The target, an acylphosphatase from Gammaproteobacteria: MIAQRFFISGRVQGVFFRASTRERARQLGLRGHAINLPDGRVEVLAAGEEAAIEALAGWLWDGPPRAKVESVVRSEAGTDEAGEGFTVG

The starting design, an 89-residue minibinder: MKEKLKKILEKQKKAAEEDEDTPYVREARELHKKSMALFRKYGDNPRAFVREMRKVLGKEGMKIFVDVVKAVPSEEEYELMMKLIEENQ

In silico complex, binder last:
């Protein structure tokens, strides 16, 4: 079990990015959150199986249909940073 | 079938309520209100529901509705909705 943090830039707020990420995370068995940041980015924290996190990382480059993802920056995170479930904030 | 459609529509409602108040999200909220009204009237008849959705939402409204269905529900739920839409063209 590992955790990673992602910062997504582009047209990623106001396009259902956070809700779509929650559904993908649920399907992949990941805990964490997706948060709209004041600077227009989305922060995603994901904790779970390494293969599931890699699948999420790949999908974040696509996003939902109206998203236009310009960058995905990832870094290590602690699994204790993720609560239960996957939340949107 | 009715219960699966209800779950799809409830997920769309939650996603629209959680997201930013942008023109796109605001339009998605209005389309969801129309879809819920039609579901209350035609929910026991998925073919009639889809037929009335096409009439009420129009071509552009259906496109946005499908984009949100692709963004939020599970892959199984998306495929179910798309099958109904294709069968009632």
């Amino acid at each position: 079990m590992i955790a990673q943090r992602f910062f997504i830039s582009g047209r990623v707020q106001g396009v259902f990015f956070r809700a779509s990420t929650r559904e993908r995370a649920r399907q992949l068995g990941l805990r964490g959150h997706a948060i709209n940041l004041p600077d227009g980015r989305v922060e995603v924290l994901a904790a779970g199986e390494e293969a599931a996190i890699e699948a999420l990382a790949g999908w974040l480059w696509d996003g939902p249909p109206r998203a236009k993802v310009e960058s995905v920056v990832r870094s290590e995170a602690g699994t204790d940073e993720a609560g239960e479930g996957f939340t949107v904030g | 079938m009715k219960e699966k459609l209800k779950k799809i529509l409830e997920k769309q409602k939650k996603a629209a309520e959680e997201d930013e108040d942008t023109p796109y999200v605001r339009e998605a909220r209005e389309l969801h209100k129309k879809s819920m009204a039609l579901f209350r009237k035609y929910g026991d008849n998925p073919r009639a529901f889809v037929r009335e959705m096409r009439k009420v939402l129009g071509k552009e409204g259906m496109k946005i509705f499908v984009d949100v269905v692709k963004a939020v529900p599970s892959e199984e739920e998306y495929e179910l909705m798309m099958k109904l839409i294709e069968e009632n063209q």

The site centred on the target's Gly14–Phe16 loop, flanked by a helix bearing Arg18, Arg22 and Glu23 and a loop bearing Pro65 and Arg66. The binder gathered helices 1, 2 and 4 around the target's Phe16.

All structures and outcomes here were predicted, with no binding measurements involved. Each step mutated the incumbent, the best design so far. Residues are the binder's unless labelled as the target's.

## Step 1: Leu80

Methionine went in place of Leu80, a helix 5 residue without lasting target contact. The mutation was predicted to be neutral and was dropped. Methionine likewise stayed off the target.

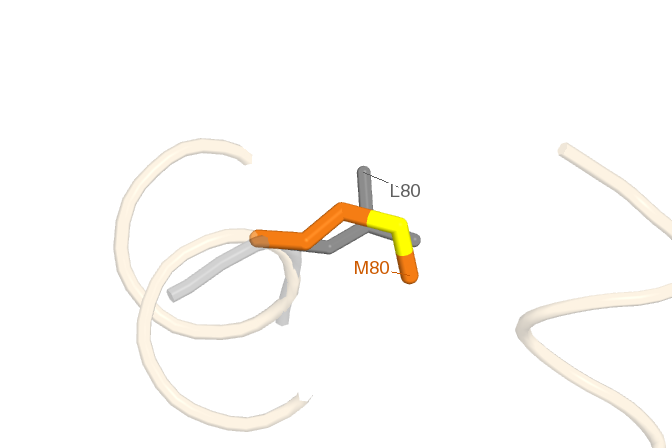
Methionine (orange) in place of Leu80 (gray), with no target residue (otherwise blue) near enough to draw. The close-ups each come from a single predicted structure, whose polar contacts are dashed; a bond that most other predictions lack is treated as absent in the text.

## Step 2: Glu20

Isoleucine went in place of Glu20, a loop residue that lay against target Gly14 and hydrogen-bonded to target Asn36. Predicted affinity rose, making this the incumbent. Isoleucine covered target Gln13 and Gly14, suggesting that nonpolar packing outweighed the lost hydrogen bond.

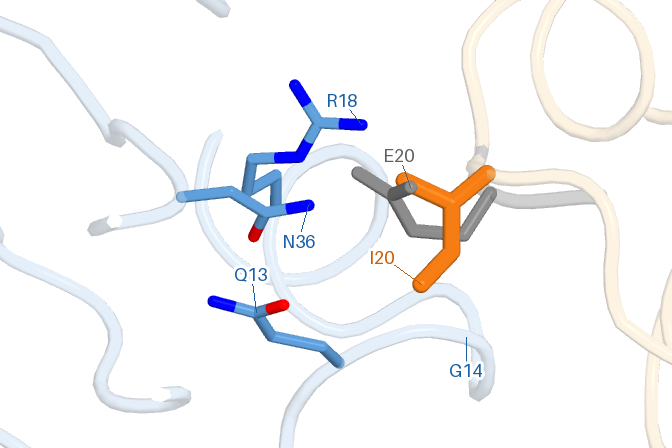
Isoleucine in place of Glu20, with target Gln13, Gly14, Arg18 and Asn36.

## Step 3: Glu18

On helix 1, Glu18 made a backbone hydrogen bond with target Arg18 and a salt bridge with target Arg22. With lysine in its place, predicted affinity fell sharply, so glutamate stayed. Lysine only grazed target Arg18; the charge reversal probably traded attraction for repulsion.

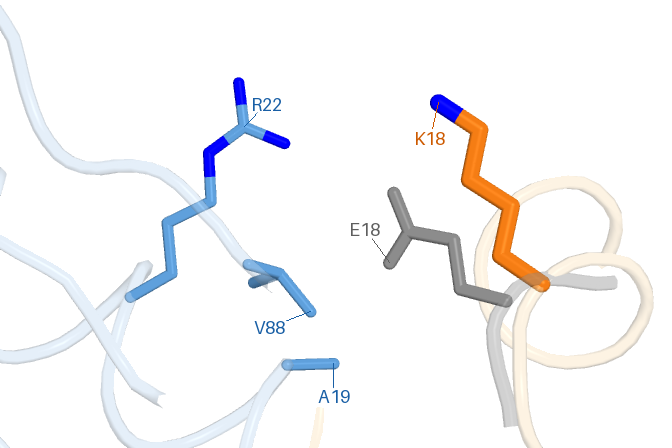
Lysine in place of Glu18, with target Ala19, Arg22 and Val88.

## Step 4: Asp19, Leu31 and His32

This step put glutamate in place of Asp19, valine in place of Leu31 and isoleucine in place of His32. The loop residue Asp19 had hydrogen-bonded to the target's Gly14 and Phe16 backbone and paired with its Arg18; the other two, on helix 2, lacked persistent target contacts.

The combination was predicted to be beneficial and was kept. Glutamate added a hydrogen bond to the target's Val15 backbone, positions 31 and 32 remained uninvolved at the interface, and Pro73 met the target's helix. No single mutation could be credited.

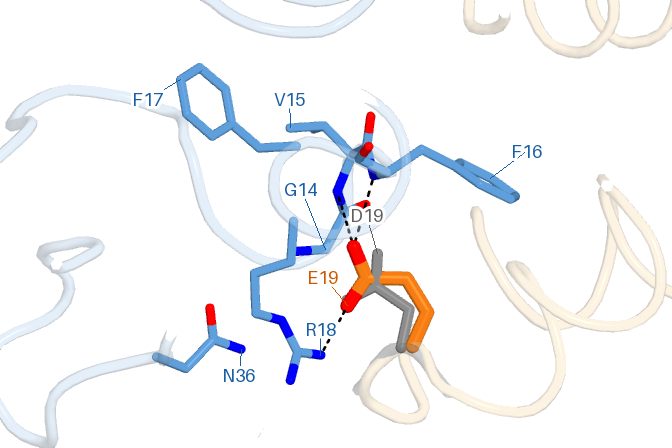
Glutamate in place of Asp19, with target Gly14 through Arg18.

## Step 5: Pro73

Alanine went in place of Pro73, a loop residue touching the target's Glu23, Arg24 and Trp59, with a backbone hydrogen bond to its Gln27. Predicted affinity rose greatly, giving a new incumbent.

Alanine merely brushed target Glu23, while Val72 now reached target Phe16 and Lys14 lay against target Arg22. Removing proline's backbone constraint may have let the binder seat better.

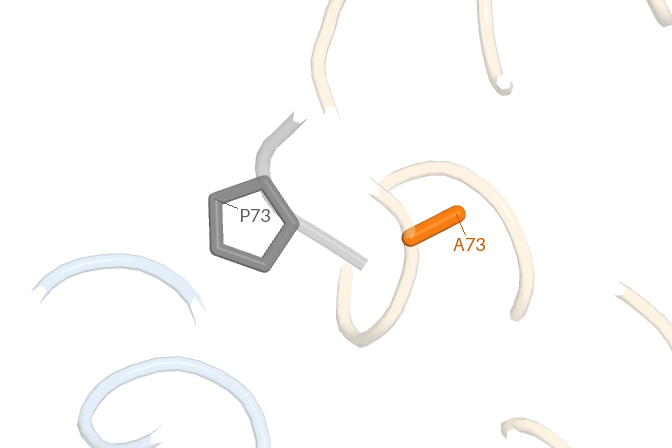
Alanine in place of Pro73, with the old binder overlaid on the new pose and no target residue near enough to draw.

## Step 6: Glu19

Aspartate returned in place of Glu19, which held the target's Gly14–Phe16 backbone and Arg18. Predicted affinity hardly moved, and glutamate stayed. Aspartate lost the bond to target Val15 but kept the salt bridge, suggesting that the extra bond mattered little in this background.

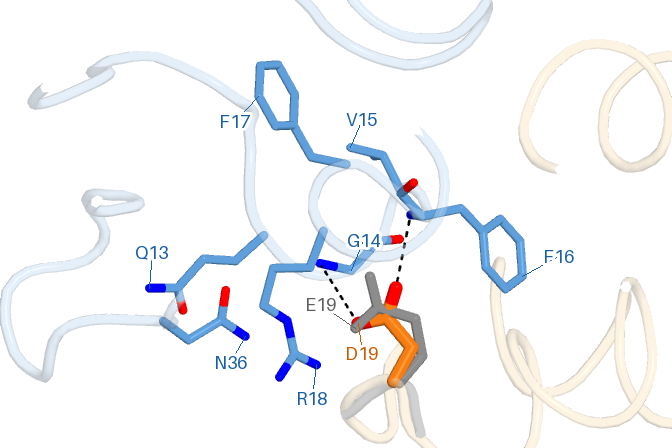
Aspartate in place of Glu19, with target Gln13 through Arg18.

## Step 7: Tyr24

On helix 2, Tyr24 leaned on target Phe16 and Arg66. Aspartate in its place was predicted to be neutral, and the incumbent stood. Aspartate made no lasting target contact, so the ring appeared dispensable.

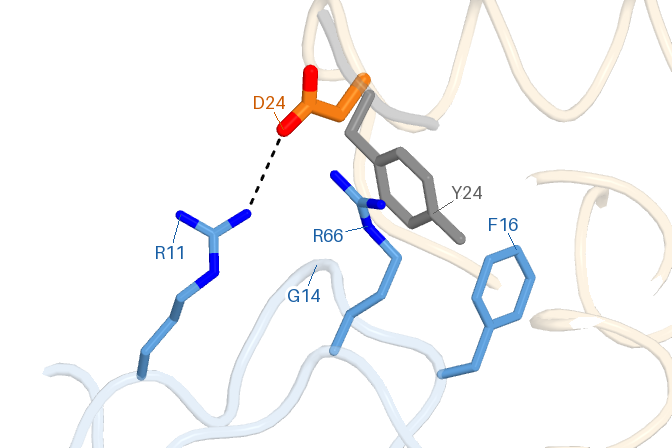
Aspartate in place of Tyr24, with target Arg11, Gly14, Phe16 and Arg66.

## Step 8: Val25

Next came isoleucine in place of Val25, which touched target Gly14 from helix 2. It was expected neither to help nor to hurt, and was dropped. New contact with target Phe16 perhaps offset small losses at Lys14 and Glu19.

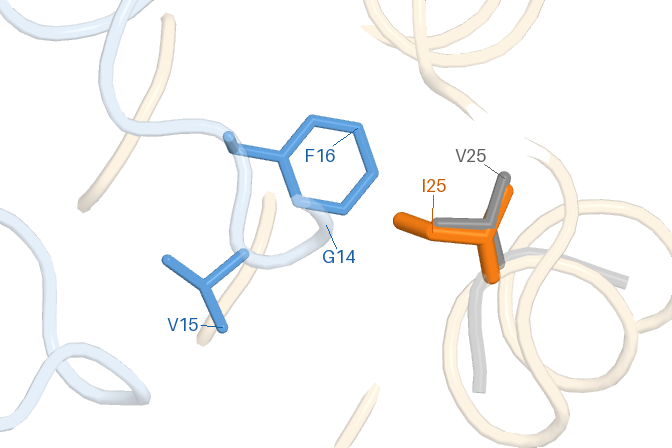
Isoleucine in place of Val25, with target Gly14, Val15 and Phe16.

## Step 9: Ala15

Serine went in place of Ala15, a helix 1 residue against target Phe16. Predicted affinity held level, and alanine stayed. Serine kept the contact, presumably being small enough to fit.

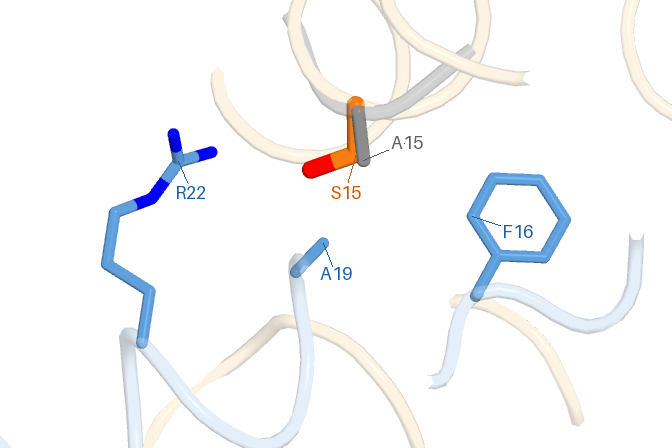
Serine in place of Ala15, with target Phe16, Ala19 and Arg22.

## Step 10: Asp67

On helix 4, Asp67 touched target Pro65 and formed a salt bridge with target Arg66. Glutamate in its place was predicted to be neutral and was set aside. It simply rested against the arginine, implying that this salt bridge contributed little.

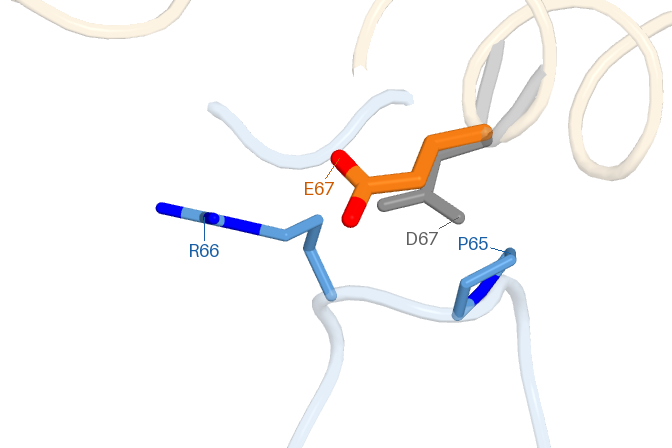
Glutamate in place of Asp67, with target Pro65 and Arg66.

## Step 11: Lys14, Glu18 and Glu19

Tyrosine went in place of Lys14, glutamine in place of Glu18 and valine in place of Glu19. The helix 1 lysine had adjoined target Arg22, and the glutamates had paired with target Arg22 and Arg18, respectively.

The set was predicted to be strongly deleterious and was discarded. Tyrosine lost touch with the target, and both salt bridges vanished, along with position 19's hydrogen bonds. Losing the acids was the likeliest cause, though the effects were not separated.

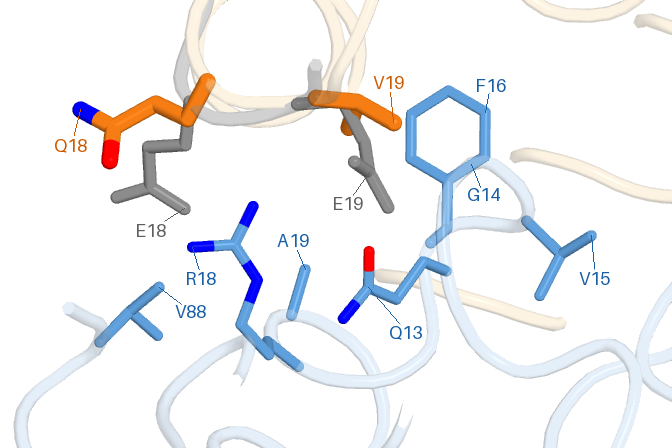
Valine in place of Glu19 and glutamine in place of Glu18, with target Gln13 through Phe16 and Arg18.

## Step 12: Glu19, Val68 and Ala71

This step combined isoleucine in place of Glu19, isoleucine in place of Val68 and threonine in place of Ala71. Glu19 had held the target's loop and Arg18; on helix 4, Val68 had touched target Phe16, and Ala71 had made a backbone hydrogen bond with target Ser20.

Predicted affinity fell steeply, and the incumbent remained. The complex could not be modelled reliably, leaving no contacts to explain the fall, although isoleucine cannot supply a carboxylate's hydrogen bonds.

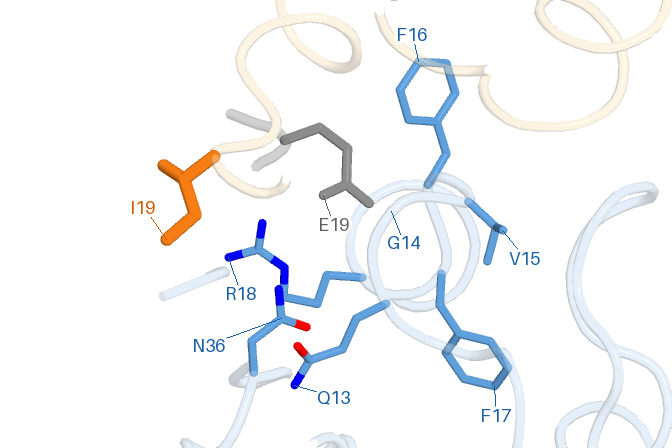
Isoleucine in place of Glu19, with target Gln13 through Arg18.

## Step 13: Lys14

Alanine went in place of Lys14, which lay against the similarly charged target Arg22. Predicted affinity barely changed, so lysine stayed. Alanine made no stable target contact; lost packing and relieved repulsion may have cancelled.

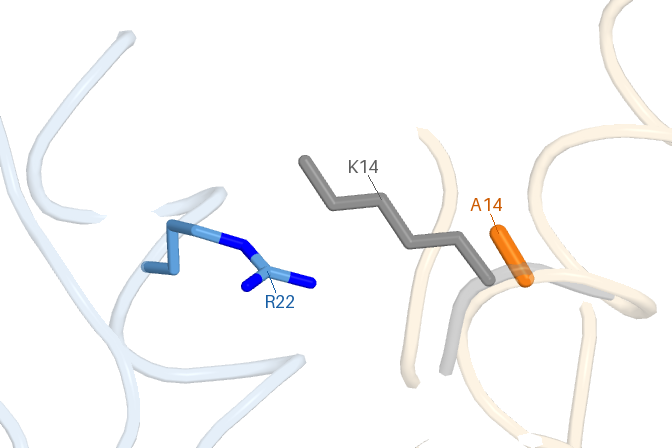
Alanine in place of Lys14, with target Arg22.

## Step 14: Tyr24

Alanine in place of Tyr24 removed the ring that touched target Phe16 and Arg66. This was predicted to be neutral and was not kept. Both contacts disappeared, again suggesting that they added little.

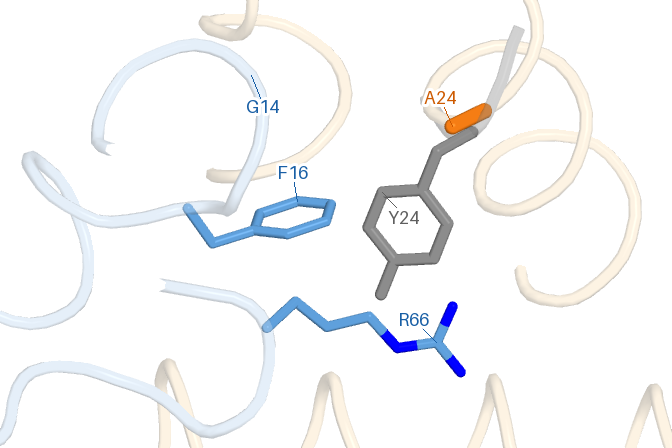
Alanine in place of Tyr24, with target Gly14, Phe16 and Arg66.

## Step 15: Lys14, Ala16 and Lys70

Alanine went in place of Lys14, valine in place of Ala16 on helix 1, and serine in place of Lys70 on helix 4. The originals had touched target Arg22, Phe16 and Pro65, respectively.

Together they were expected to reduce affinity, and the incumbent stood. Valine and serine kept their partners, but Ala15 and Ala28 lost target Phe16, and Asp67 lost target Pro65. Since alanine at 14 alone had appeared neutral, valine's bulk may have disturbed the packing, though serine could also have contributed.

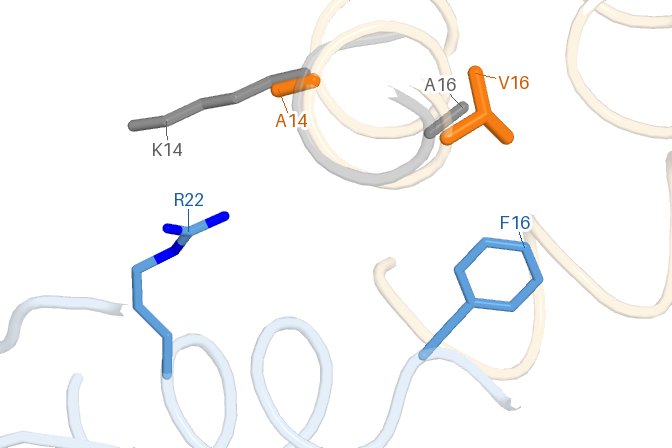
Valine in place of Ala16 and alanine in place of Lys14, with target Phe16 and Arg22.

## Step 16: Val68

Histidine went in place of Val68, beside target Phe16. Predicted affinity stayed about level, and valine was retained. Histidine still met that ring, which gained contact with Val25 but lost Ala16 and Val72, suggesting adaptable packing.

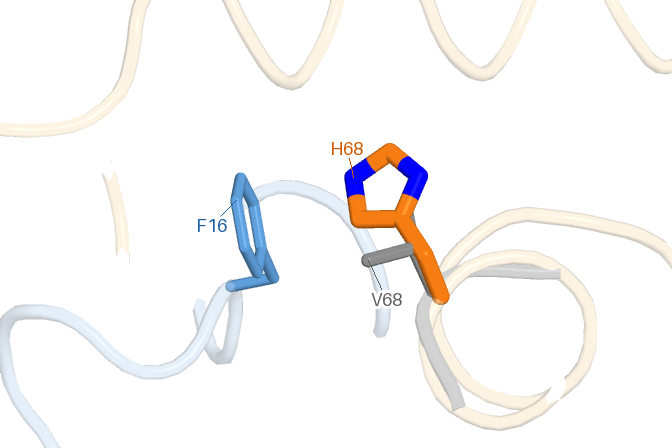
Histidine in place of Val68, with target Phe16.

## Step 17: Lys14

Arginine went in place of Lys14, the neighbour of target Arg22. The mutation was expected to make little difference and was dropped. It preserved both the packing and the adjacent positive charges, probably leaving the balance unchanged.

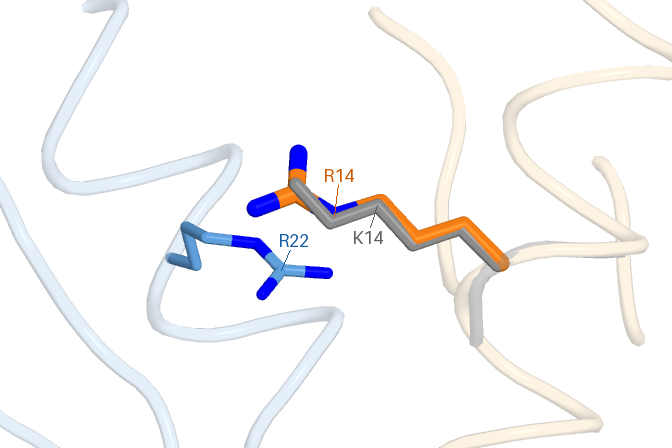
Arginine in place of Lys14, with target Arg22.

## Step 18: Val68

Isoleucine in place of Val68, against target Phe16, was now tried alone. It was predicted to be neutral, so valine stayed. The contact persisted, suggesting that step 12's predicted loss involved position 19, position 71 or the combination.

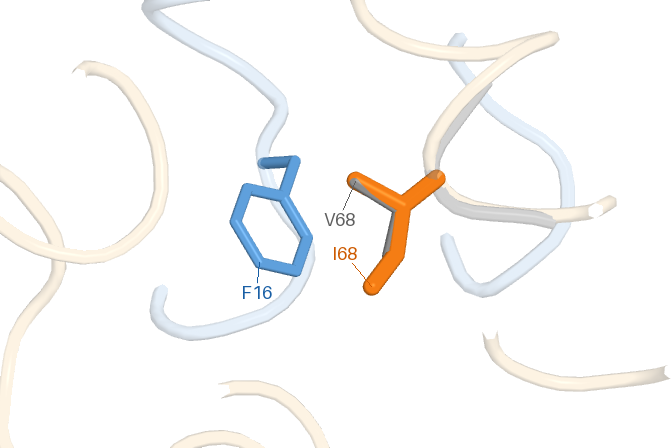
Isoleucine in place of Val68, with target Phe16.

## The resulting design

The overall best sequence: MKEKLKKILEKQKKAAEEEIDTPYVREAREVIKKSMALFRKYGDNPRAFVREMRKVLGKEGMKIFVDVVKAVASEEEYELMMKLIEENQ

It carried Glu19, Ile20, Val31, Ile32 and Ala73, with a confidently modelled interface and predicted affinity far above the start.

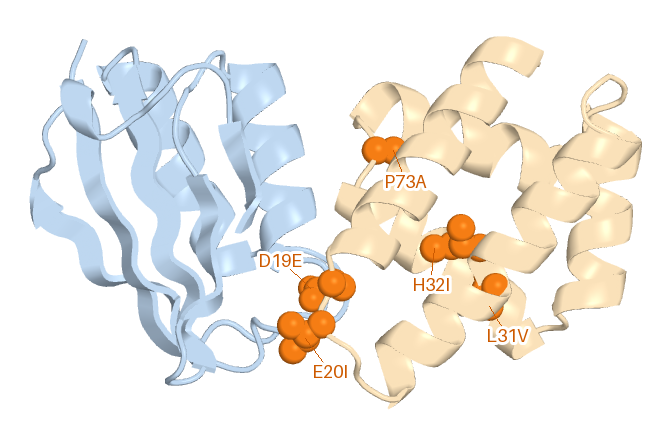
The final complex, with the target pale blue, the binder pale orange and the mutated side chains as orange spheres.

## What the target wanted

The predictions favored acids facing the target's helical arginines: glutamate at 18 for target Arg22, and glutamate or aspartate at 19 for target Arg18 and the adjoining loop backbone. They also favored nonpolar isoleucine at 20, alanine over proline at 73, and a largely nonpolar enclosure for target Phe16, formed by Ala15, Ala16, Ala28, Val68 and Val72. Positions 14, 15, 24, 25, 67 and 68 tolerated the single mutations tried.

The predictions argued against lysine at 18 and, less certainly because those mutations came in groups, against nonpolar residues at 19 or extra bulk at 16.